# Fitting a nanobody to a basic and hydrophobic site on a DUF4258 protein

How does a binder cover hydrophobic side chains when positive charges lie right beside them? That was the problem posed by a bacterial DUF4258 domain-containing protein. Its site combined histidine, lysine and arginine on helices with strands that mixed arginines and nonpolar residues. Nonpolar groups benefit from burial, whereas charges need water or a polar partner.

The target sequence was: MVVRFHPHAREKMAERGATEDEVSASVKQGERFPARFGRSGFRRNFPFDREWRGKHYKSKQVETYAVREGDEWLVITVITRYF

The starting nanobody was: QVQLVESGGGSVQAGGSLRLSCAASGNIYLIEAMGWFRQAPGKEREGVAALDDLSGTTYYADSVKGRFTVSLDNAKNTVYLQMNSLKPEDTALYYCAANLNFLRGGGLKVEGFSYWGQGTQVTVSA

Modelled complex:
Amino acid sequence: MVVRFHPHAREKMAERGATEDEVSASVKQGERFPARFGRSGFRRNFPFDREWRGKHYKSKQVETYAVREGDEWLVITVITRYF
Amino acid sequence: QVQLVESGGGSVQAGGSLRLSCAASGNIYLIEAMGWFRQAPGKEREGVAALDDLSGTTYYADSVKGRFTVSLDNAKNTVYLQMNSLKPEDTALYYCAANLNFLRGGGLKVEGFSYWGQGTQVTVSA
């Protein structure tokens, strides 16, 4: 299974602190749910246990929104939550 | 690469209701938010209601809270504005708008929306 990244998604990944490995893992191994405008959602929590923007968090959730293109996934955007 | 087509405008007496529709087509999977804006003659375009597609959060101008409801029909890729208890001051050209690449706080700022429909007229008579 191939996971590709839209330029918009790369911009949001940098902005929100999501790595390619985390996003790929959310698509391959995460909880899948339907999303709006023809997208699929994927959600996975990761151990984090370090700082993000000056505050320490134990966990990070990566929520990935992608569209199916053939047998591949094109990631459109991501949301991260730190807790 | 997103096209927005509004419909549902018209004339109604004060106290009446209208439902506006905005059908989205093209690269709609890039849409992160959709909203409704209006412009009365001689006034600046102002935000009325918006929906953040990812979070589901809705935003309303104070002047329409409790009277207007924004919603989305995923099957039709269409955003609606249900307008109840209409007042003459609601008279305006109503625009549908979409934000594809940027989320900004506030949700109702004109500068946050990249694509626009041509508008549909709503006229509310006393």
């Amino acid at each position: 299974m191939v996971v590709r990244f839209h330029p918009h998604a790369r911009e949001k990944m940098a902005e929100r602190g999501a790595t390619e490995d985390e996003v790929s893992a959310s698509v391959k191994q995460g909880e899948r749910f339907p999303a709006r405008f023809g997208r699929s959602g994927f959600r996975r929590n990761f151990p984090f246990d370090r700082e993000w923007r000056g505050k320490h968090y134990k966990s990070k959730q990566v929520e990935t929104y992608a569209v199916r293109e053939g047998d591949e996934w094109l990631v459109i955007t991501v949301i991260t939550r730190y807790f | 690469q997103v096209q927005l087509v509004e419909s549902g405008g018209g004339s109604v007496q004060a106290g009446g209701s209208l439902r506006l529709s905005c059908a989205a087509s093209g690269n709609i999977y890039l849409i992160e938010a959709m909203g409704w804006f209006r412009q009365a003659p001689g006034k600046e375009r102002e935000g009325v209601a918006a929906l953040d597609d990812l979070s589901g959060t809705t935003y309303y101008a104070d002047s329409v809270k409790g009277r207007f409801t924004v919603s989305l029909d995923n099957a039709k890729n269409t955003v609606y504005l249900q307008m109840n208890s209409l007042k003459p001051e609601d008279t305006a050209l109503y625009y549908c708008a979409a934000n594809l690449n940027f989320l900004r706080g506030g949700g109702l700022k004109v500068e946050g929306f990249s694509y626009w429909g041509q508008g549909t007229q709503v006229t509310v008579s006393a």

Every gain or loss in binding described here was computed, as were the structures, and none was measured. Numbering runs sequentially along each chain, without an antibody scheme. In each round, substitutions were made in the best binder so far, called the reference.

## Round 1: Y29->E + L30->Q

We begin in the binder's CDR1, where two hydrophobic residues became polar. The starting design could not be placed reliably on the target, so their contacts were unknown. The predicted effect was negative. The variant could not be placed either, leaving no structural explanation.

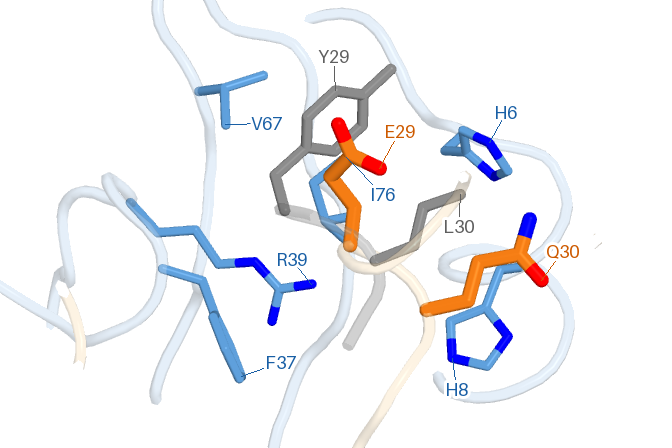
Y29->E + L30->Q, with old side chains in gray, new ones in orange, and target residues including F37, R39, V67 and I76 in blue. Here and below, any dashes link polar atoms that lie close in one sampled model; the text counts only contacts that most of the models share.

## Round 2: S55->T + N101->S

Again without known contacts, S55 in CDR2 gained a methyl group and N101 in CDR3 was shortened. Predicted affinity rose, and this design became the reference.

The binder now had a credible position, with T55 grazing the target's I79 and S101 just reaching its K12. Either light contact may have helped settle a loop, but the credit could not be divided.

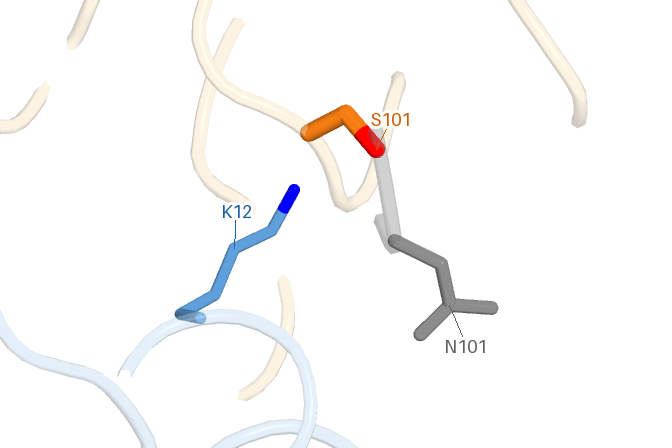
N101->S beside target K12, with the old binder laid onto the new pose.

## Round 3: E32->W + L100->Y

E32 in CDR1 formed a salt bridge with the target's R16 and hydrogen bonds with its H8 and T77. In CDR3, the backbone of L100 bonded to the same histidine. With both positions aromatic, predicted affinity fell.

No dependable complex emerged. Losing the carboxylate's polar partners was a plausible cause, although the tyrosine could have contributed.

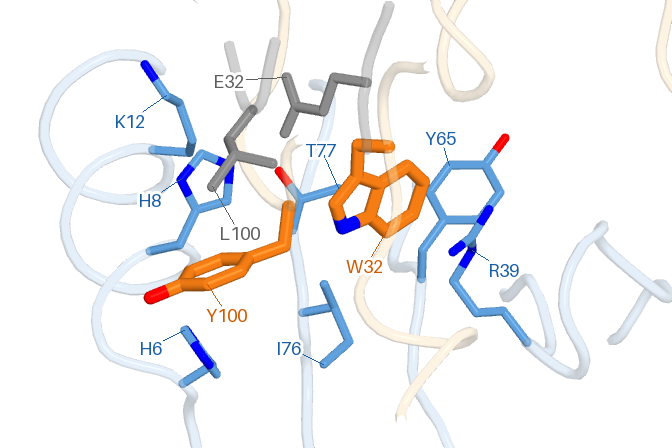
E32->W + L100->Y among target residues including H8, K12 and T77.

## Round 4: L54->S

L54 in CDR2 lay against the target's Y65, T77 and I79. Exchanging it for serine had a negative predicted effect, and the binder's placement became uncertain. Serine was probably too small and polar to cover that largely hydrophobic patch on the strands.

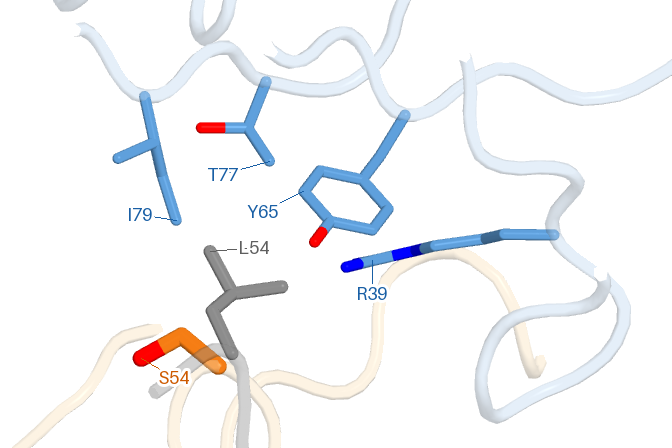
L54->S with target R39, Y65, T77 and I79.

## Round 5: Y29->H + L100->H

Y29 rested on the target's R39, V67 and I76, with a backbone hydrogen bond to R39, while L100 had its backbone bond to target H8. When both became histidine, predicted affinity fell.

The new contacts could not be assigned. A smaller, more polar ring at 29 might have covered valine and isoleucine less well, but the pair did not isolate that effect.

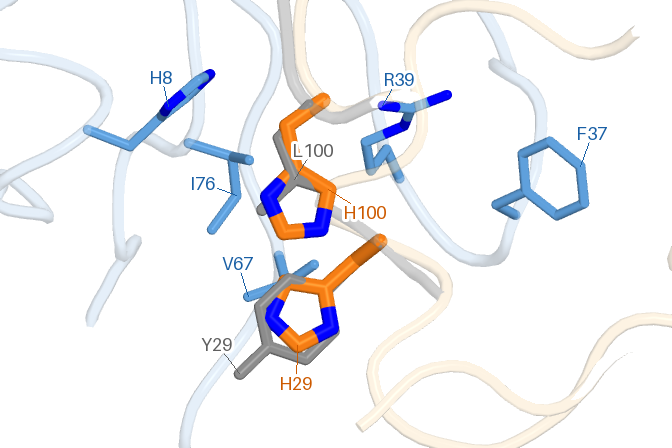
Y29->H + L100->H with target H8, F37, R39, V67 and I76.

## Round 6: Y29->E + D53->F

Here Y29, with those same contacts, became an acid, while D53 in CDR2, which touched the target's F37, became aromatic. The predicted effect was negative.

The model offered no trustworthy arrangement. Glutamate would be a poor match for the nonpolar neighbors of position 29, and phenylalanine may have been too bulky at 53.

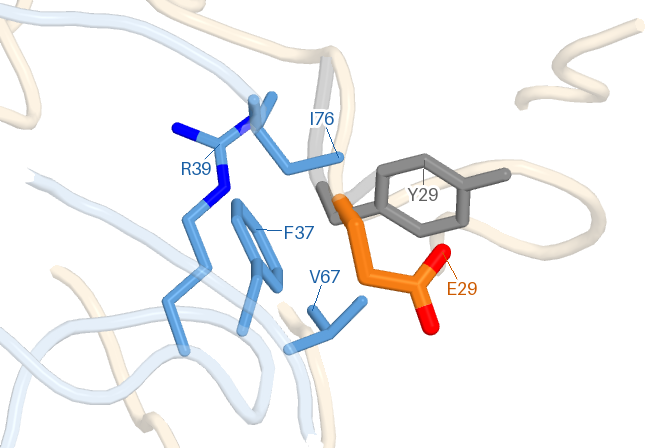
Y29->E with target F37, R39, V67 and I76.

## Round 7: D53->A

This time D53 changed alone, so that the carboxylate beside the target's F37 was trimmed away. Predicted affinity rose sharply, and the substitution was carried forward.

A53 still touched F37 and added a backbone hydrogen bond to target R39. The binder's L54 gained a backbone bond to target R36, its L30 met target H8, and its R104 no longer sat near the like charge of target R16. Burying an acid against an aromatic ring is costly, and relieving that cost probably let the loop sit closer.

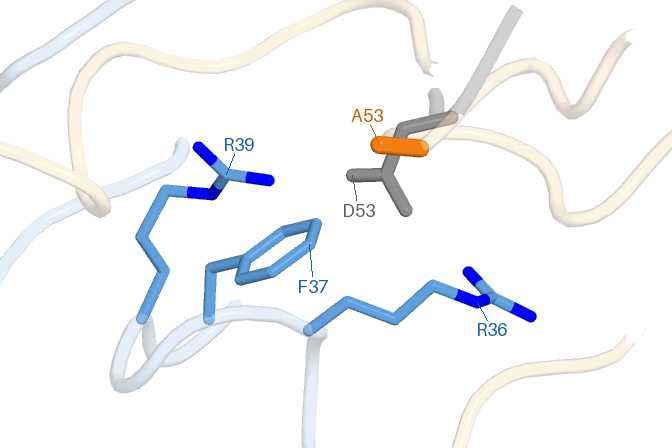
D53->A with target R36, F37 and R39.

## Round 8: I31->F + L54->R

I31 in CDR1 leaned on the target's F37 and bonded through its backbone to target R39. L54 covered the target's Y65, T77 and I79, alongside its new bond to R36. With phenylalanine and arginine in their places, the predicted effect was strongly negative.

No convincing binding mode remained. Phenylalanine may have crowded F37, while arginine would have brought a positive charge onto a hydrophobic patch in an already basic site.

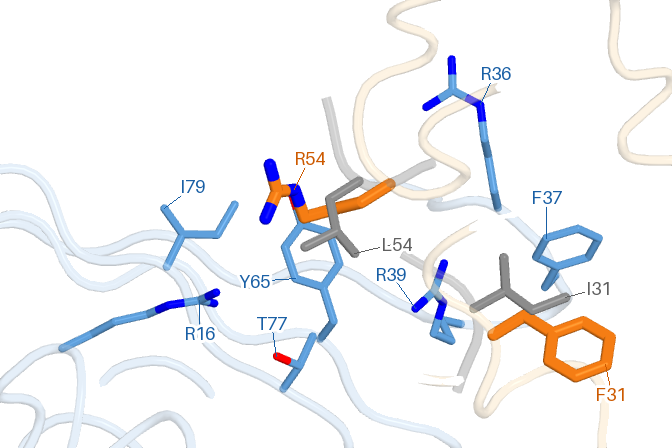
I31->F + L54->R among target residues including R16, F37, R39, Y65 and I79.

## Round 9: K109->R

K109 in CDR3 had no lasting contact with the target, and arginine preserved its charge. Predicted affinity was essentially unchanged, so the reference stayed.

R109 found no partner either, which likely explained the indifference. The binder's L30 left target H8, suggesting that this contact mattered little.

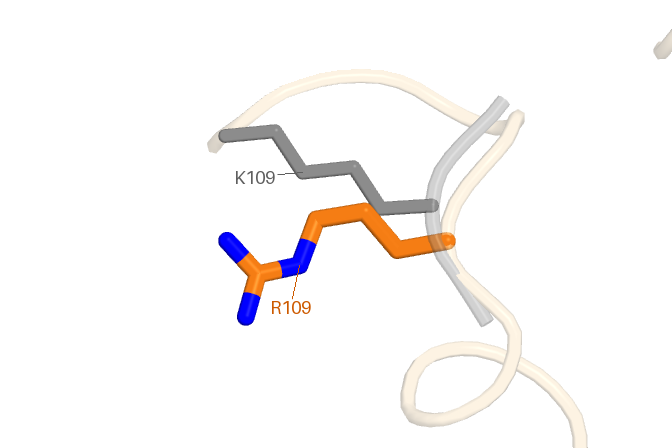
K109->R, with no target residue near enough to be drawn.

## Round 10: E32->P + S101->D

E32 engaged the target's H8, R16 and T77, and S101 by now formed a hydrogen bond to its K12. On changing them to proline and aspartate, predicted affinity fell steeply.

Neither new residue held a contact. The binder's L30 and L100 also lost their contacts with target H8, though its F102 reached target T77. Proline removed the carboxylate and may have distorted CDR1. Aspartate might have been expected to pair with K12, but in this variant it did not.

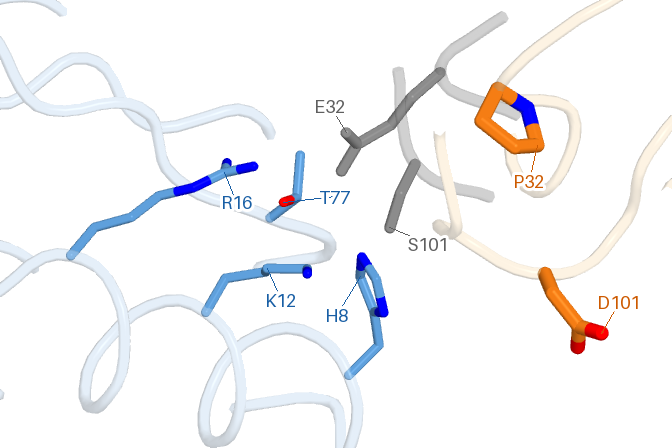
E32->P + S101->D with target H8, K12, R16 and T77.

## Round 11: L54->W

We return to L54, seated on the target's Y65, T77 and I79, and now replaced by tryptophan. The predicted effect was negative.

W54 kept the backbone bond to target R36 and touched the target's R39, Y65, I76 and T77, but no longer I79. The binder's Y29 gained contact with R39, yet its E32 lost the salt bridge to target R16 and the hydrogen bond to T77. The large ring apparently made room for itself at the expense of those polar interactions.

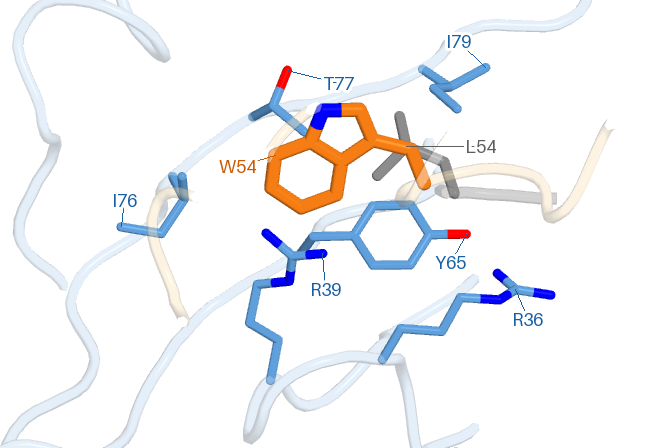
L54->W with target R36, R39, Y65, I76, T77 and I79.

## Round 12: L100->K

L100, which held the target's H8 through its backbone, became lysine. The predicted effect was neutral, and leucine was retained.

K100 only brushed H8, and both the binder's L30 contact with H8 and its A53 bond to target R39 disappeared. These interactions seemed dispensable. That tolerance hinted, without proving it, that the substitutions at 32 and 29 did the damage in rounds 3 and 5.

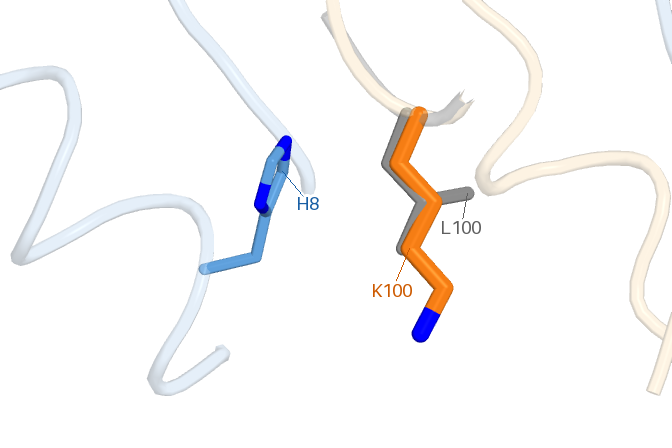
L100->K beside target H8.

## Round 13: I28->L + L103->P

I28 in CDR1, which lay on the target's F37, became its isomer leucine. L103 in CDR3, which had no regular partner, became proline. The predicted effect was positive, and both entered the reference.

L28 stayed on F37, P103 lightly touched target R16, and the binder's R104 settled against target I79, while its L30 left target H8. Proline may have stiffened CDR3 in a useful shape, although a better fit of leucine was also possible.

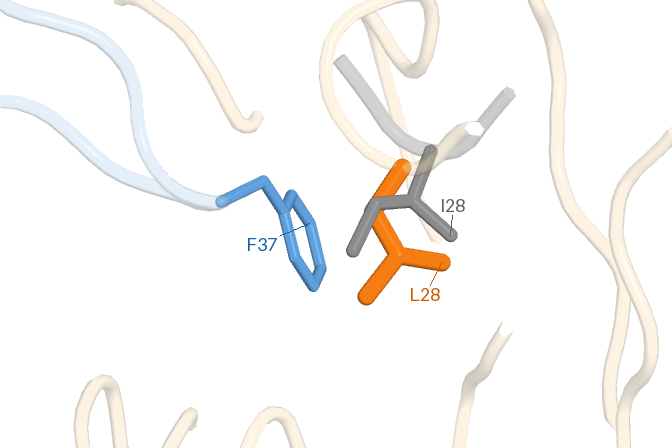
I28->L beside target F37.

## Round 14: P103->Y

That proline, only just in reach of the target's R16, was next replaced by tyrosine. Predicted affinity fell.

Y103 made no persistent contact, and the binder's R104 came away from target I79, though its E32 gained packing against target T77. Since neither leucine nor tyrosine had supported the R104 contact, proline probably acted through loop shape.

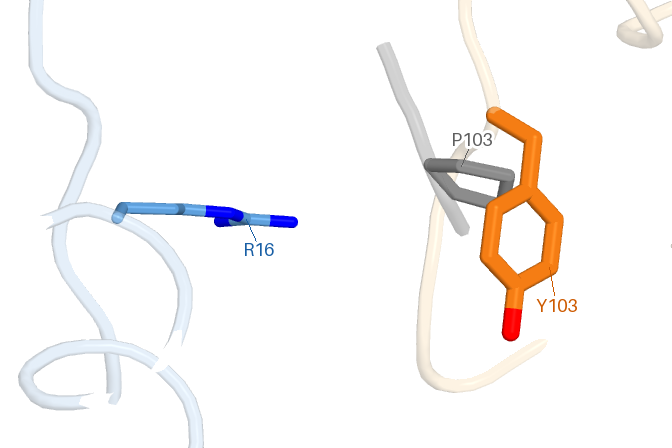
P103->Y beside target R16.

## Round 15: L108->I + G112->D

Farther along CDR3, neither L108 nor G112 consistently touched the target. With isoleucine and aspartate there, the predicted effect was negative.

The new residues had no steady partners either, so the contacts did not explain the result. One possibility was that the loop needed a backbone conformation that glycine adopts more easily.

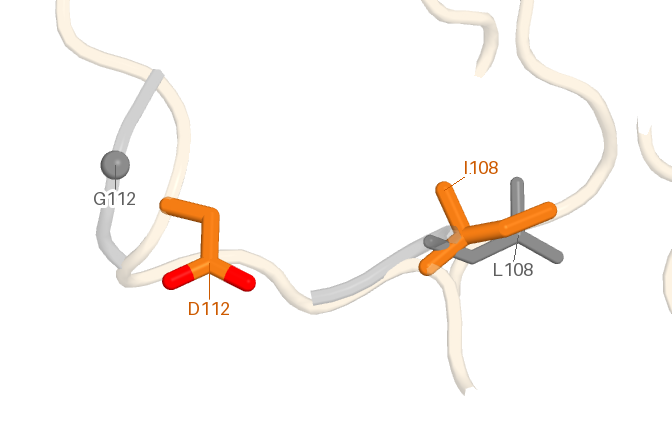
L108->I + G112->D, with no target residue close enough to show.

## Round 16: F102->L

F102 in CDR3 made only glancing contact with the target's R16. When it became leucine, predicted affinity fell.

L102 had no stable contact. As in round 14, the binder's R104 lost target I79 while its E32 pressed against target T77. The ring may therefore have supported the loop's arrangement more than its faint direct contact suggested.

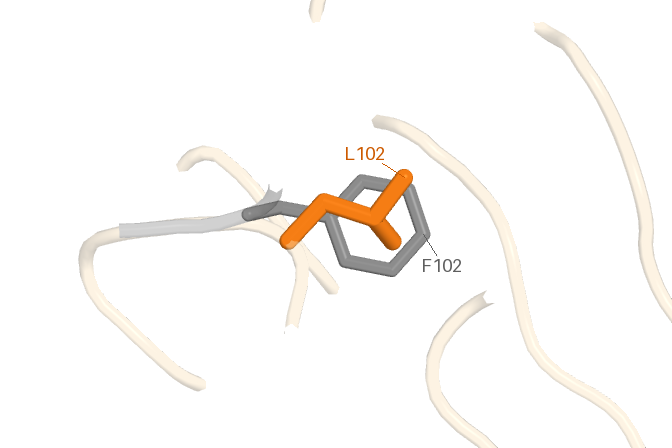
F102->L, with no target residue within drawing distance.

## Round 17: A53->L + G56->N

Two small CDR2 residues were enlarged: A53, against the target's F37, and G56, at the edge of its R36. The predicted effect was negative.

L53 touched both target residues, and N56 formed a hydrogen bond to R36. However, the binder's L54 lost its backbone bond to R36, and its framework residue N74 lost a bond to the backbone of target A35. The added bulk probably displaced interactions worth more than those it created.

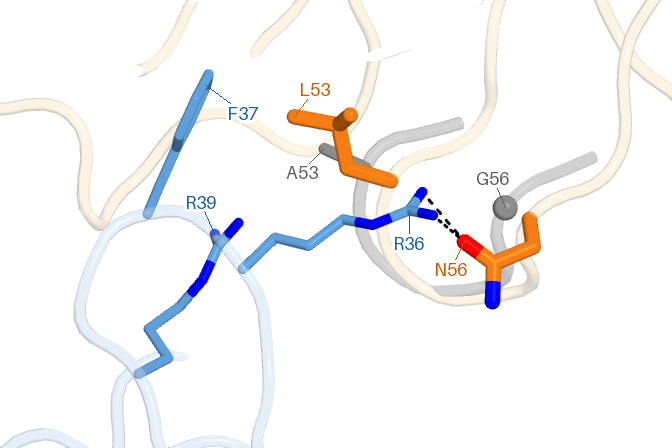
A53->L + G56->N with target R36, F37 and R39.

## Round 18: F102->L + G107->R

F102, which skimmed the target's R16, again became leucine, now with arginine replacing G107, a CDR3 residue without a steady partner. Predicted affinity fell.

Neither new side chain engaged the target, and the binder's R104 and E32 shifted their contacts as in round 16. Losing the phenylalanine may have been sufficient, and arginine did not make up for it.

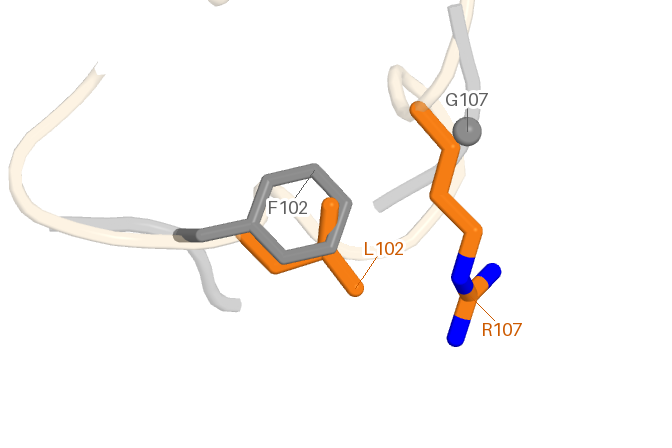
F102->L + G107->R, with no target residue near enough to appear.

## What this target wants from a binder

The best design was the reference from round 13, carrying I28->L + D53->A + S55->T + N101->S + L103->P. Its predicted affinity was far above that of the start, although its modelled interface was only moderately certain.

Its sequence was: QVQLVESGGGSVQAGGSLRLSCAASGNLYLIEAMGWFRQAPGKEREGVAALDALTGTTYYADSVKGRFTVSLDNAKNTVYLQMNSLKPEDTALYYCAANLSFPRGGGLKVEGFSYWGQGTQVTVSA

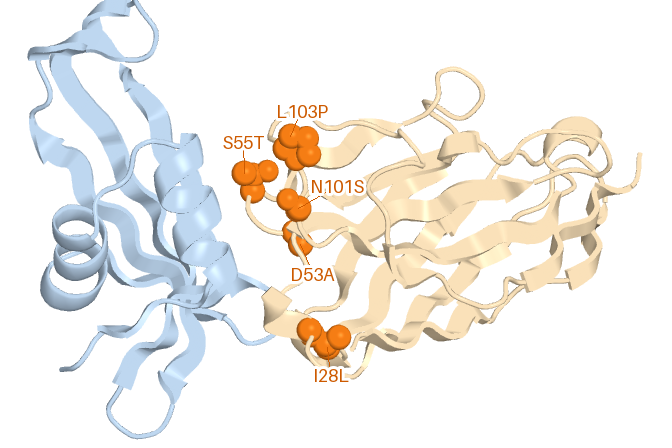
The whole final complex, with the target in pale blue, the binder in pale orange, and side chains that differ from the start as orange spheres.

The predictions favored a largely nonpolar surround for the target's F37, supplied by the binder's L28, I31, M34, A53 and L72, with N77 alongside. At binder position 53 they favored something small and uncharged, since alanine alone gave a large gain over aspartate. At 54, leucine suited the target's Y65, T77 and I79 better than serine or tryptophan did. The binder's Y29 covered target V67 and I76, though it was only ever changed in pairs.

The favored polar contacts were precisely placed. The binder's E32 met target H8, R16 and T77, and its S101 bonded to target K12. The backbones of binder Y29 and I31 held target R39, that of L54 held target R36 and Y65, and framework N74 bonded to the target's backbone. In CDR3, the predictions preferred F102 and P103, probably because they positioned the binder's R104 on target I79.

They argued against an acid beside the target's F37, extra bulk in CDR2, and substitutions that disturbed the binder's E32. Although the site was basic, no variant with an added acid improved predicted binding. The favored design kept its carboxylate where polar partners were within reach and met the hydrophobic patches with nonpolar side chains of fitting size.